Biochemist: The target is an XkdN-like protein from Apilactobacillus, and the binder is an 85-residue minibinder.

Target sequence: MAEEQLNTNDEQQEELSTEPVSLDLFLKDNVDTQLDKKAIKIKGIKAPFVIQTISSKRFKEIQNDATTTSFNRKTGMKSQSVNQSKLTDLMMIEGIIQPDLNNAQLQESWGRVADPIGLLQDMVVRSGDYANLGTEITNLSGISTNDASEVDQVKK

Starting binder: SDSDDDDETAEAISLAFFLFRINLYKALDGEGAREAVETAVKALRDVGFSPSEIAENGEDFIAELDDKFDDKKDELRRLIEEALS

In silico complex, binder last:
């Protein structure tokens, strides 16, 4: 019964006032910055996966971790290359908090060592379910791909 | 180059890479594979990748796939080519 309310998104988009309010409402102590969580059922696994929002700060850190910077000594120009596989892996690992993919005993039961992505791919047998976890993480994080109408708006 | 515009572009490209690979992974399941591949290709196209660049990224994904997907690689390659045509 208590869990029914944890996964309810605020679907109500009321018009917000543009009238000024006190700056005090934005002080750190008056703002809730906890990350959202959502339970996802995976076929064949009795307990739900729990995903969390990837914060803007964590997304930037993951992007930086997955990016290799090189420097051309002759031109002075920097070059950056994103390791897409690493980016994907880091985002999945960050976004899944249950099960704890970094738990060594869990990995060992699946024959894995220091391989949270291998563990995830072993546990989530259907690639469609794996992909659904990924898209749900981006949706929960407010990083959506559903802005397909922007070109139509310009054409009016 | 202007750093603020570059940062936003790099973030958009990073998200596009994530969505590209996730949707190609979805396509391996078989159900809805054509639509998943079209979504993957669209993610990179929307951030300015050319068809040849998208094809190269598709081959990188395929080359990294676990051997258990060997019987899926030719179909995935074909669907990517179809989505780019």
């Amino acid at each position: 019964m208590a869990e029914e309310q944890l996964n309810t998104n605020d679907e109500q988009q009321e018009e917000l006032s543009t009238e000024p309010v006190s700056l005090d409402l934005f002080l750190k102590d008056n703002v809730d910055t906890q990350l959202d969580k959502k339970a996802i059922k995976i076929k064949g696994i009795k307990a739900p996966f729990v995903i969390q929002t990837i914060s803007s700060k964590r997304f930037k850190e993951i992007q930086n971790d997955a990016t290799t910077t090189s420097f051309n000594r002759k031109t002075g120009m920097k070059s950056q290359s994103v390791n897409q596989s690493k980016l994907t892996d880091l985002m999945m690992i960050e976004g899944i908090i249950q099960p704890d993919l970094n738990n060594a005993q869990l990995q060992e039961s699946w024959g894995r060592v220091a391989d949270p992505i291998g563990l995830l791919q072993d546990m989530v047998v259907r690639s469609g379910d794996y992909a659904n976890l990924g898209t749900e993480i981006t949706n929960l994080s407010g990083i959506s791909t559903n802005d397909a109408s922007e070109v139509d708006q310009v054409k009016k | 180059s202007d750093s603020d515009d570059d940062d936003e572009t790099a973030e958009a490209i990073s998200l596009a890479f994530f969505l590209f690979r996730i949707n190609l992974y979805k396509a391996l399941d078989g159900e809805g594979a054509r639509e998943a591949v079209e979504t993957a290709v669209k993610a990179l196209r929307d951030v300015g990748f050319s068809p040849s660049e998208i094809a190269e990224n598709g081959e990188d994904f395929i080359a990294e796939l676990d051997d258990k997907f060997d019987d899926k690689k030719d179909e995935l390659r074909r669907l990517i080519e179809e989505a780019l045509s």

What is the site like?

Structural biologist: It is mostly helical, with nonpolar side chains flanked by polar ones, and the binder lays its first helix across it. Every structure and binding outcome we discuss is computed, and none is measured.

Biochemist: Binder F18, in that helix, packs against target T88, M91, M92, G134 and T138. Does binding rise after F18M?

Structural biologist: No, it is predicted to fall sharply, so the starting design remains the parent, the best so far. The variant has no reliable placement on the target. Perhaps flexible methionine cannot fill this patch as a broad ring does.

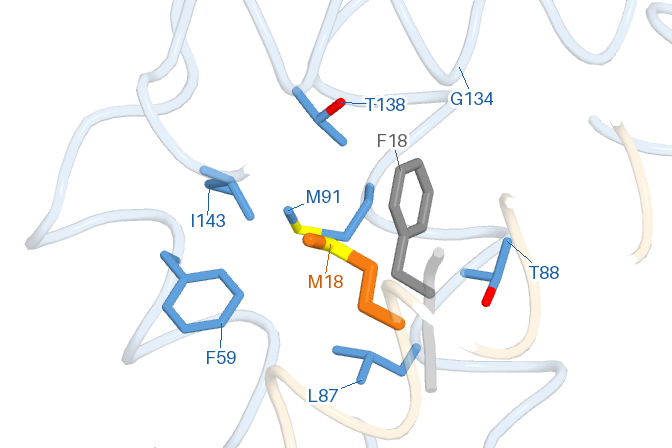
F18M is shown with the old side chain gray, the new one orange, and target residues, including T88, M91 and T138, blue. These views use one predicted model apiece and draw its polar contacts as dashes; the text counts only contacts that most of the models share.

Biochemist: Binder S14 hydrogen-bonds to target Q63 and touches L87, while binder F20 grazes target Q84. Will the target be bound less tightly after S14W+F20Q?

Structural biologist: Yes, far less tightly in the prediction, and no dependable complex emerges. Tryptophan may be too bulky for the serine's space, but either mutation could be responsible.

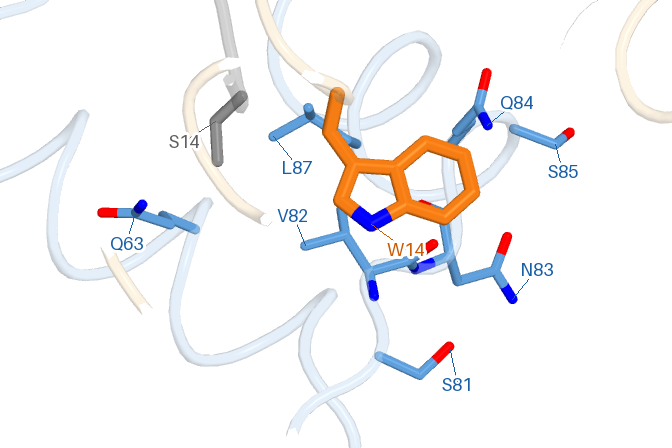
S14W is shown near target Q63, Q84 and L87, with the variant laid onto the parent's pose.

Biochemist: Binder R21 rests against target Q84 and S85. What happens to binding with R21Y?

Structural biologist: Predicted binding deteriorates. Tyrosine keeps those neighbours and adds target T88. Elsewhere, binder S14 gains a hydrogen bond to target Q84 while binder N57 loses one, and binder F17 leaves target V82. In this parent, the rearrangement may cost more than it returns.

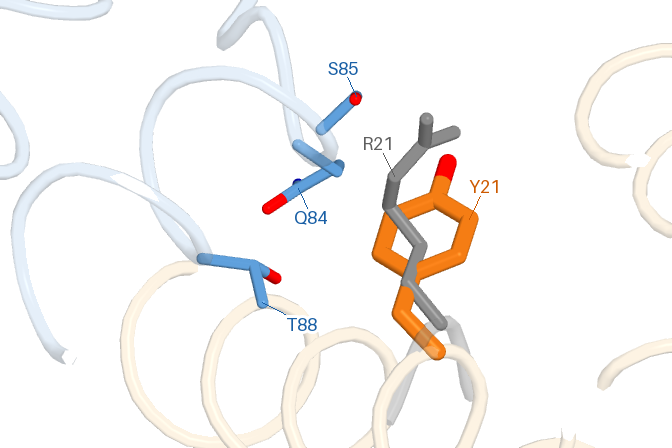
R21Y is shown beside target Q84, S85 and T88.

Biochemist: Binder D29 has a salt bridge to R126, a backbone hydrogen bond to S127 and contact with G128, all on the target. Does binding rise after D29S?

Structural biologist: No, it is expected to fall. Serine keeps only the backbone bond, suggesting that aspartate's charge or shape is useful here.

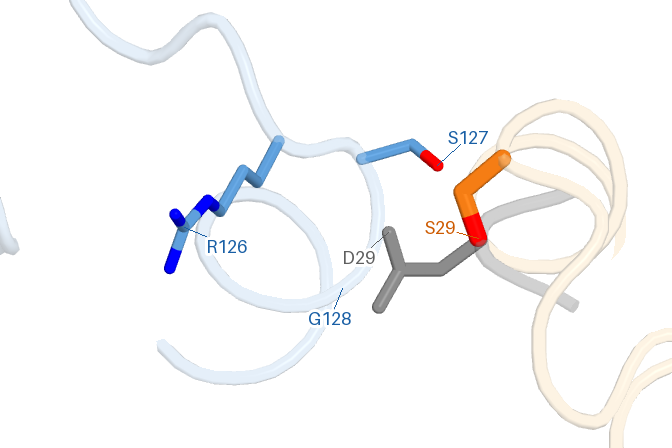
D29S is shown beside target R126, S127 and G128.

Biochemist: Back to binder R21, against target Q84 and S85. Will the target be held less tightly after R21L?

Structural biologist: Yes, the predicted hold is much weaker, and the binder's position is uncertain. A short, branched hydrocarbon may be a poor match for these polar neighbours.

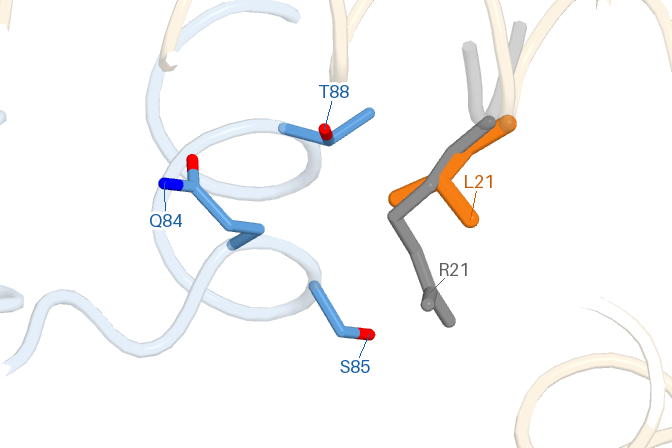
R21L is shown with target Q84, S85 and T88.

Biochemist: Binder S14 hydrogen-bonds to target Q63. Binder Y25 lies against target S127 and Y130, with a backbone hydrogen bond to the former. What happens with S14L+Y25F?

Structural biologist: Modelled binding worsens. Leucine touches target Q63, V82 and L87, and phenylalanine keeps target Y130, but both hydrogen bonds disappear. So do binder A10's backbone bond to target Q63 and binder D29's salt bridge. Lost polar contacts are a plausible cause, though neither mutation is isolated.

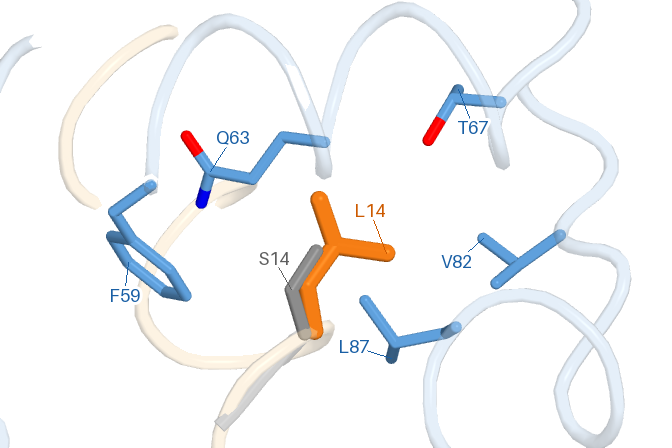
S14L is shown near target Q63, V82 and L87.

Biochemist: Binder E11 touches target F59, and binder F17 touches target V82 and Q84. Does binding rise after E11Y+F17L?

Structural biologist: No, computed binding falls. The variant cannot be placed with confidence, so there are no contacts to explain why.

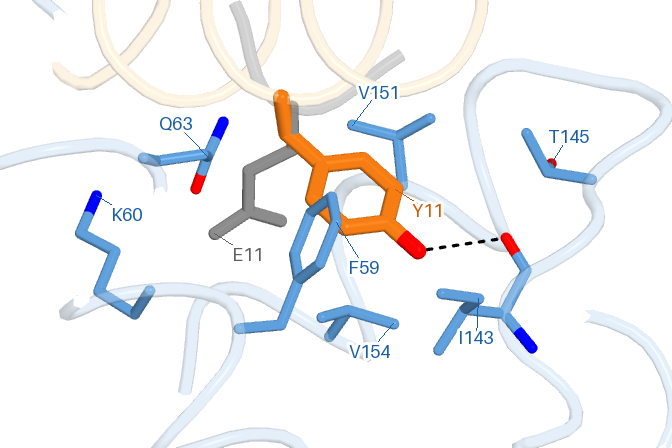
E11Y is shown near target F59, K60 and Q63.

Biochemist: Binder L19 contacts target T145, and binder I22 contacts target T88, A131 and G134. Will the target be bound less tightly after L19H+I22M?

Structural biologist: No, it is predicted to be bound more tightly, and this variant becomes the parent. Histidine meets target T138 and S144, and methionine lies on target Y130, A131 and G134, while binder K26 leaves target A131. Histidine may suit its hydroxyl-bearing neighbours, and unbranched methionine may settle better against the helix, but the credit belongs to the pair.

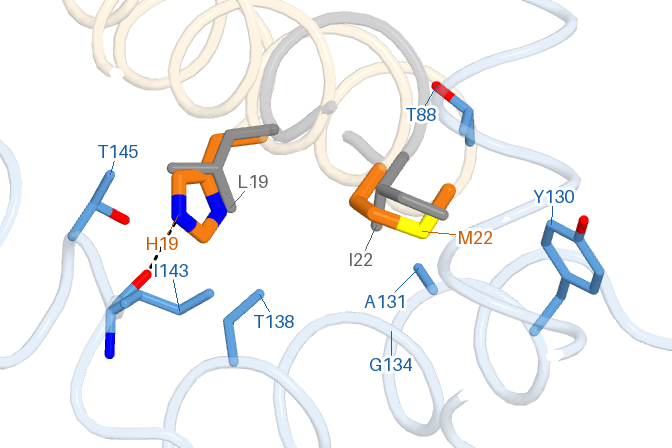
L19H+I22M is shown with target Y130, A131, G134, T138 and T145.

Biochemist: In this new parent, binder L15 leans on target I143. What happens when the binder carries L15K?

Structural biologist: Binding is expected to deteriorate. Lysine still reaches target I143, so the contacts alone don't explain it. A charge beside that nonpolar side chain may be costly.

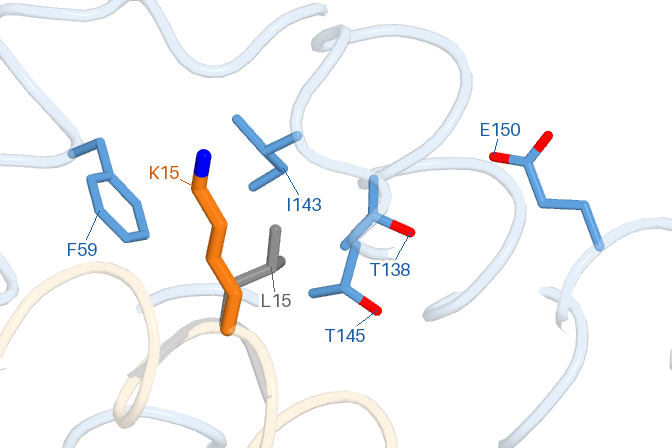
L15K is shown near target F59, T138 and I143.

Biochemist: Binder S14 still bonds to target Q63, and binder F18 covers the patch around target M91 and M92. Does binding rise after S14T+F18H?

Structural biologist: No, it falls steeply in the prediction, leaving no trustworthy pose. A smaller, polar ring may suit the methionines poorly, although threonine's extra methyl group could also interfere.

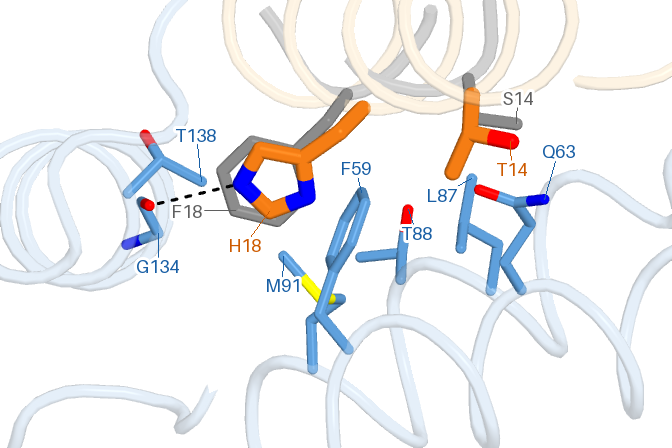
S14T+F18H is shown with target Q63, L87, T88, M91 and T138.

Biochemist: Binder L15 touches target I143, and binder M22 touches target Y130, A131 and G134. Will the target be held less tightly after L15F+M22L?

Structural biologist: Yes, predicted binding is far weaker, and the arrangement is unresolved. Both replacements are nonpolar, so shape may be the trouble at either position.

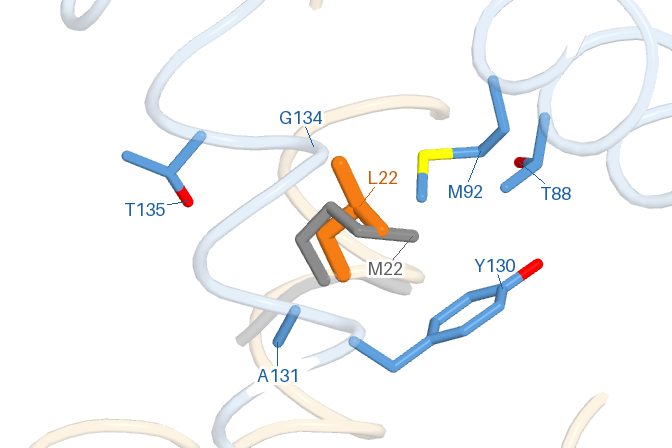
M22L is shown near target M92, Y130, A131 and G134.

Biochemist: Binder R21 now sits against target S85 and T88, while E64, in the binder's third helix, just brushes target S85. What happens with R21K+E64P?

Structural biologist: Computed binding declines. Lysine hydrogen-bonds to target S85 and touches T88, while proline makes no lasting target contact. Proline may disturb its helix, but its effect cannot be separated from lysine's.

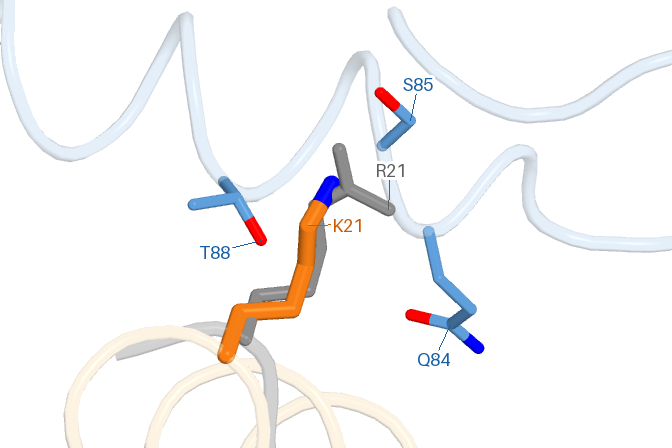
R21K is shown beside target Q84, S85 and T88.

Biochemist: The parent still carries L19H+I22M, with binder R21 against target S85 and T88. Does binding rise after R21Y here?

Structural biologist: Yes, predicted binding rises greatly, and this variant becomes the parent. Tyrosine spans target Q84, S85 and T88, and binder S14 gains a hydrogen bond to target Q84, just as when this mutation fares worse in the starting design. This time, however, binder M22 also reaches target M92. The ring and the methionine, adjacent on the helix, may pack cooperatively, though binder H19 could contribute too.

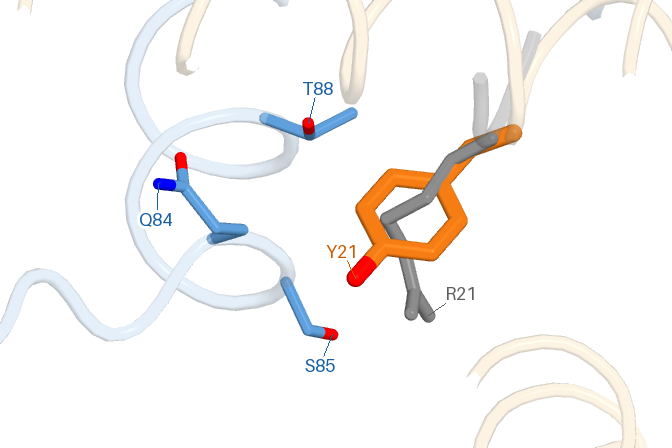
R21Y is shown with target Q84, S85 and T88.

Biochemist: Binder D29 now has its backbone bond to target S127 and contact with G128, without the salt bridge. Will the target be bound less tightly after D29H?

Structural biologist: Yes, much less tightly, by prediction. Histidine keeps both contacts, so they don't account for the drop. As with serine, losing the negative charge near target R126 may matter.

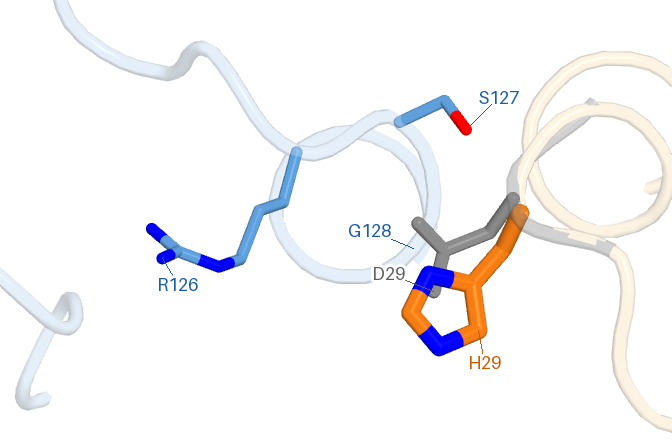
D29H is shown beside target R126, S127 and G128.

Biochemist: Binder F18 still contacts target T88, M91, M92, G134 and T138. What happens when this parent carries F18M?

Structural biologist: Modelled binding deteriorates severely. Methionine keeps target M91, G134 and T138 but misses T88 and M92. Binder Y21 and Y25 pick up contacts, while binder A10 loses its bond to target Q63. The ring's breadth again seems important.

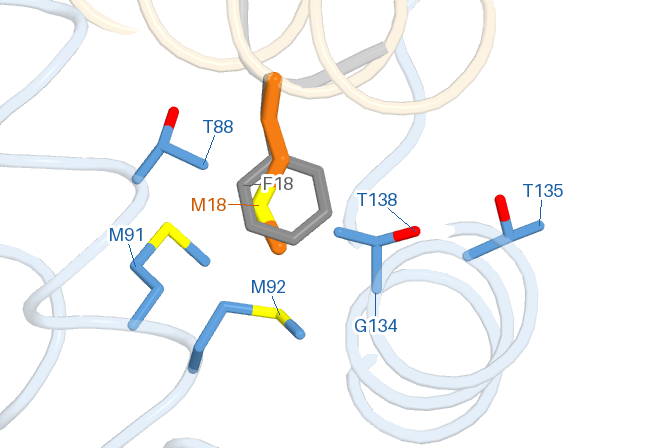
F18M is shown with target T88, M91, M92, G134 and T138.

Biochemist: Which design comes out best overall?

Structural biologist: The one carrying L19H+R21Y+I22M. It is predicted to bind far better than the start, with a confidently modelled interface.

Final binder: SDSDDDDETAEAISLAFFHFYMNLYKALDGEGAREAVETAVKALRDVGFSPSEIAENGEDFIAELDDKFDDKKDELRRLIEEALS

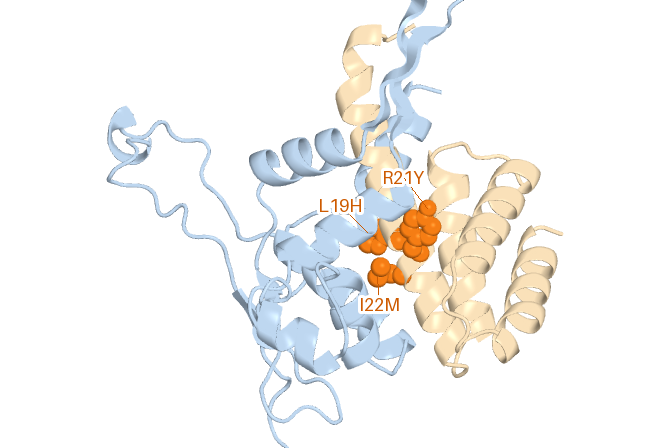
The whole final complex is shown with the target pale blue, the binder pale orange, and side chains that differ from the start as orange spheres.

Biochemist: So what does this target want from a binder?

Structural biologist: The predictions favor an interface carried by the binder's first helix, centred on the aromatic ring of F18 against target M91 and M92. Beside it, they favor polar H19 near target T138 together with flexible M22 near target Y130 and A131. With that pair present, they favor binder Y21 across target Q84, S85 and T88. They also support keeping nonpolar L15 against target I143, acidic D29 near target R126 and, less certainly, a small hydrogen-bonding S14 by target Q63 and Q84.

In the binder, they argue against methionine at 18, lysine at 15, leucine at 21, and serine or histidine at 29. The other unfavorable mutations appear only in pairs, so their individual costs are unknown. Above all, they favor judging a side chain together with its neighbours, since the same tyrosine lowers predicted binding in one parent and greatly raises it in another.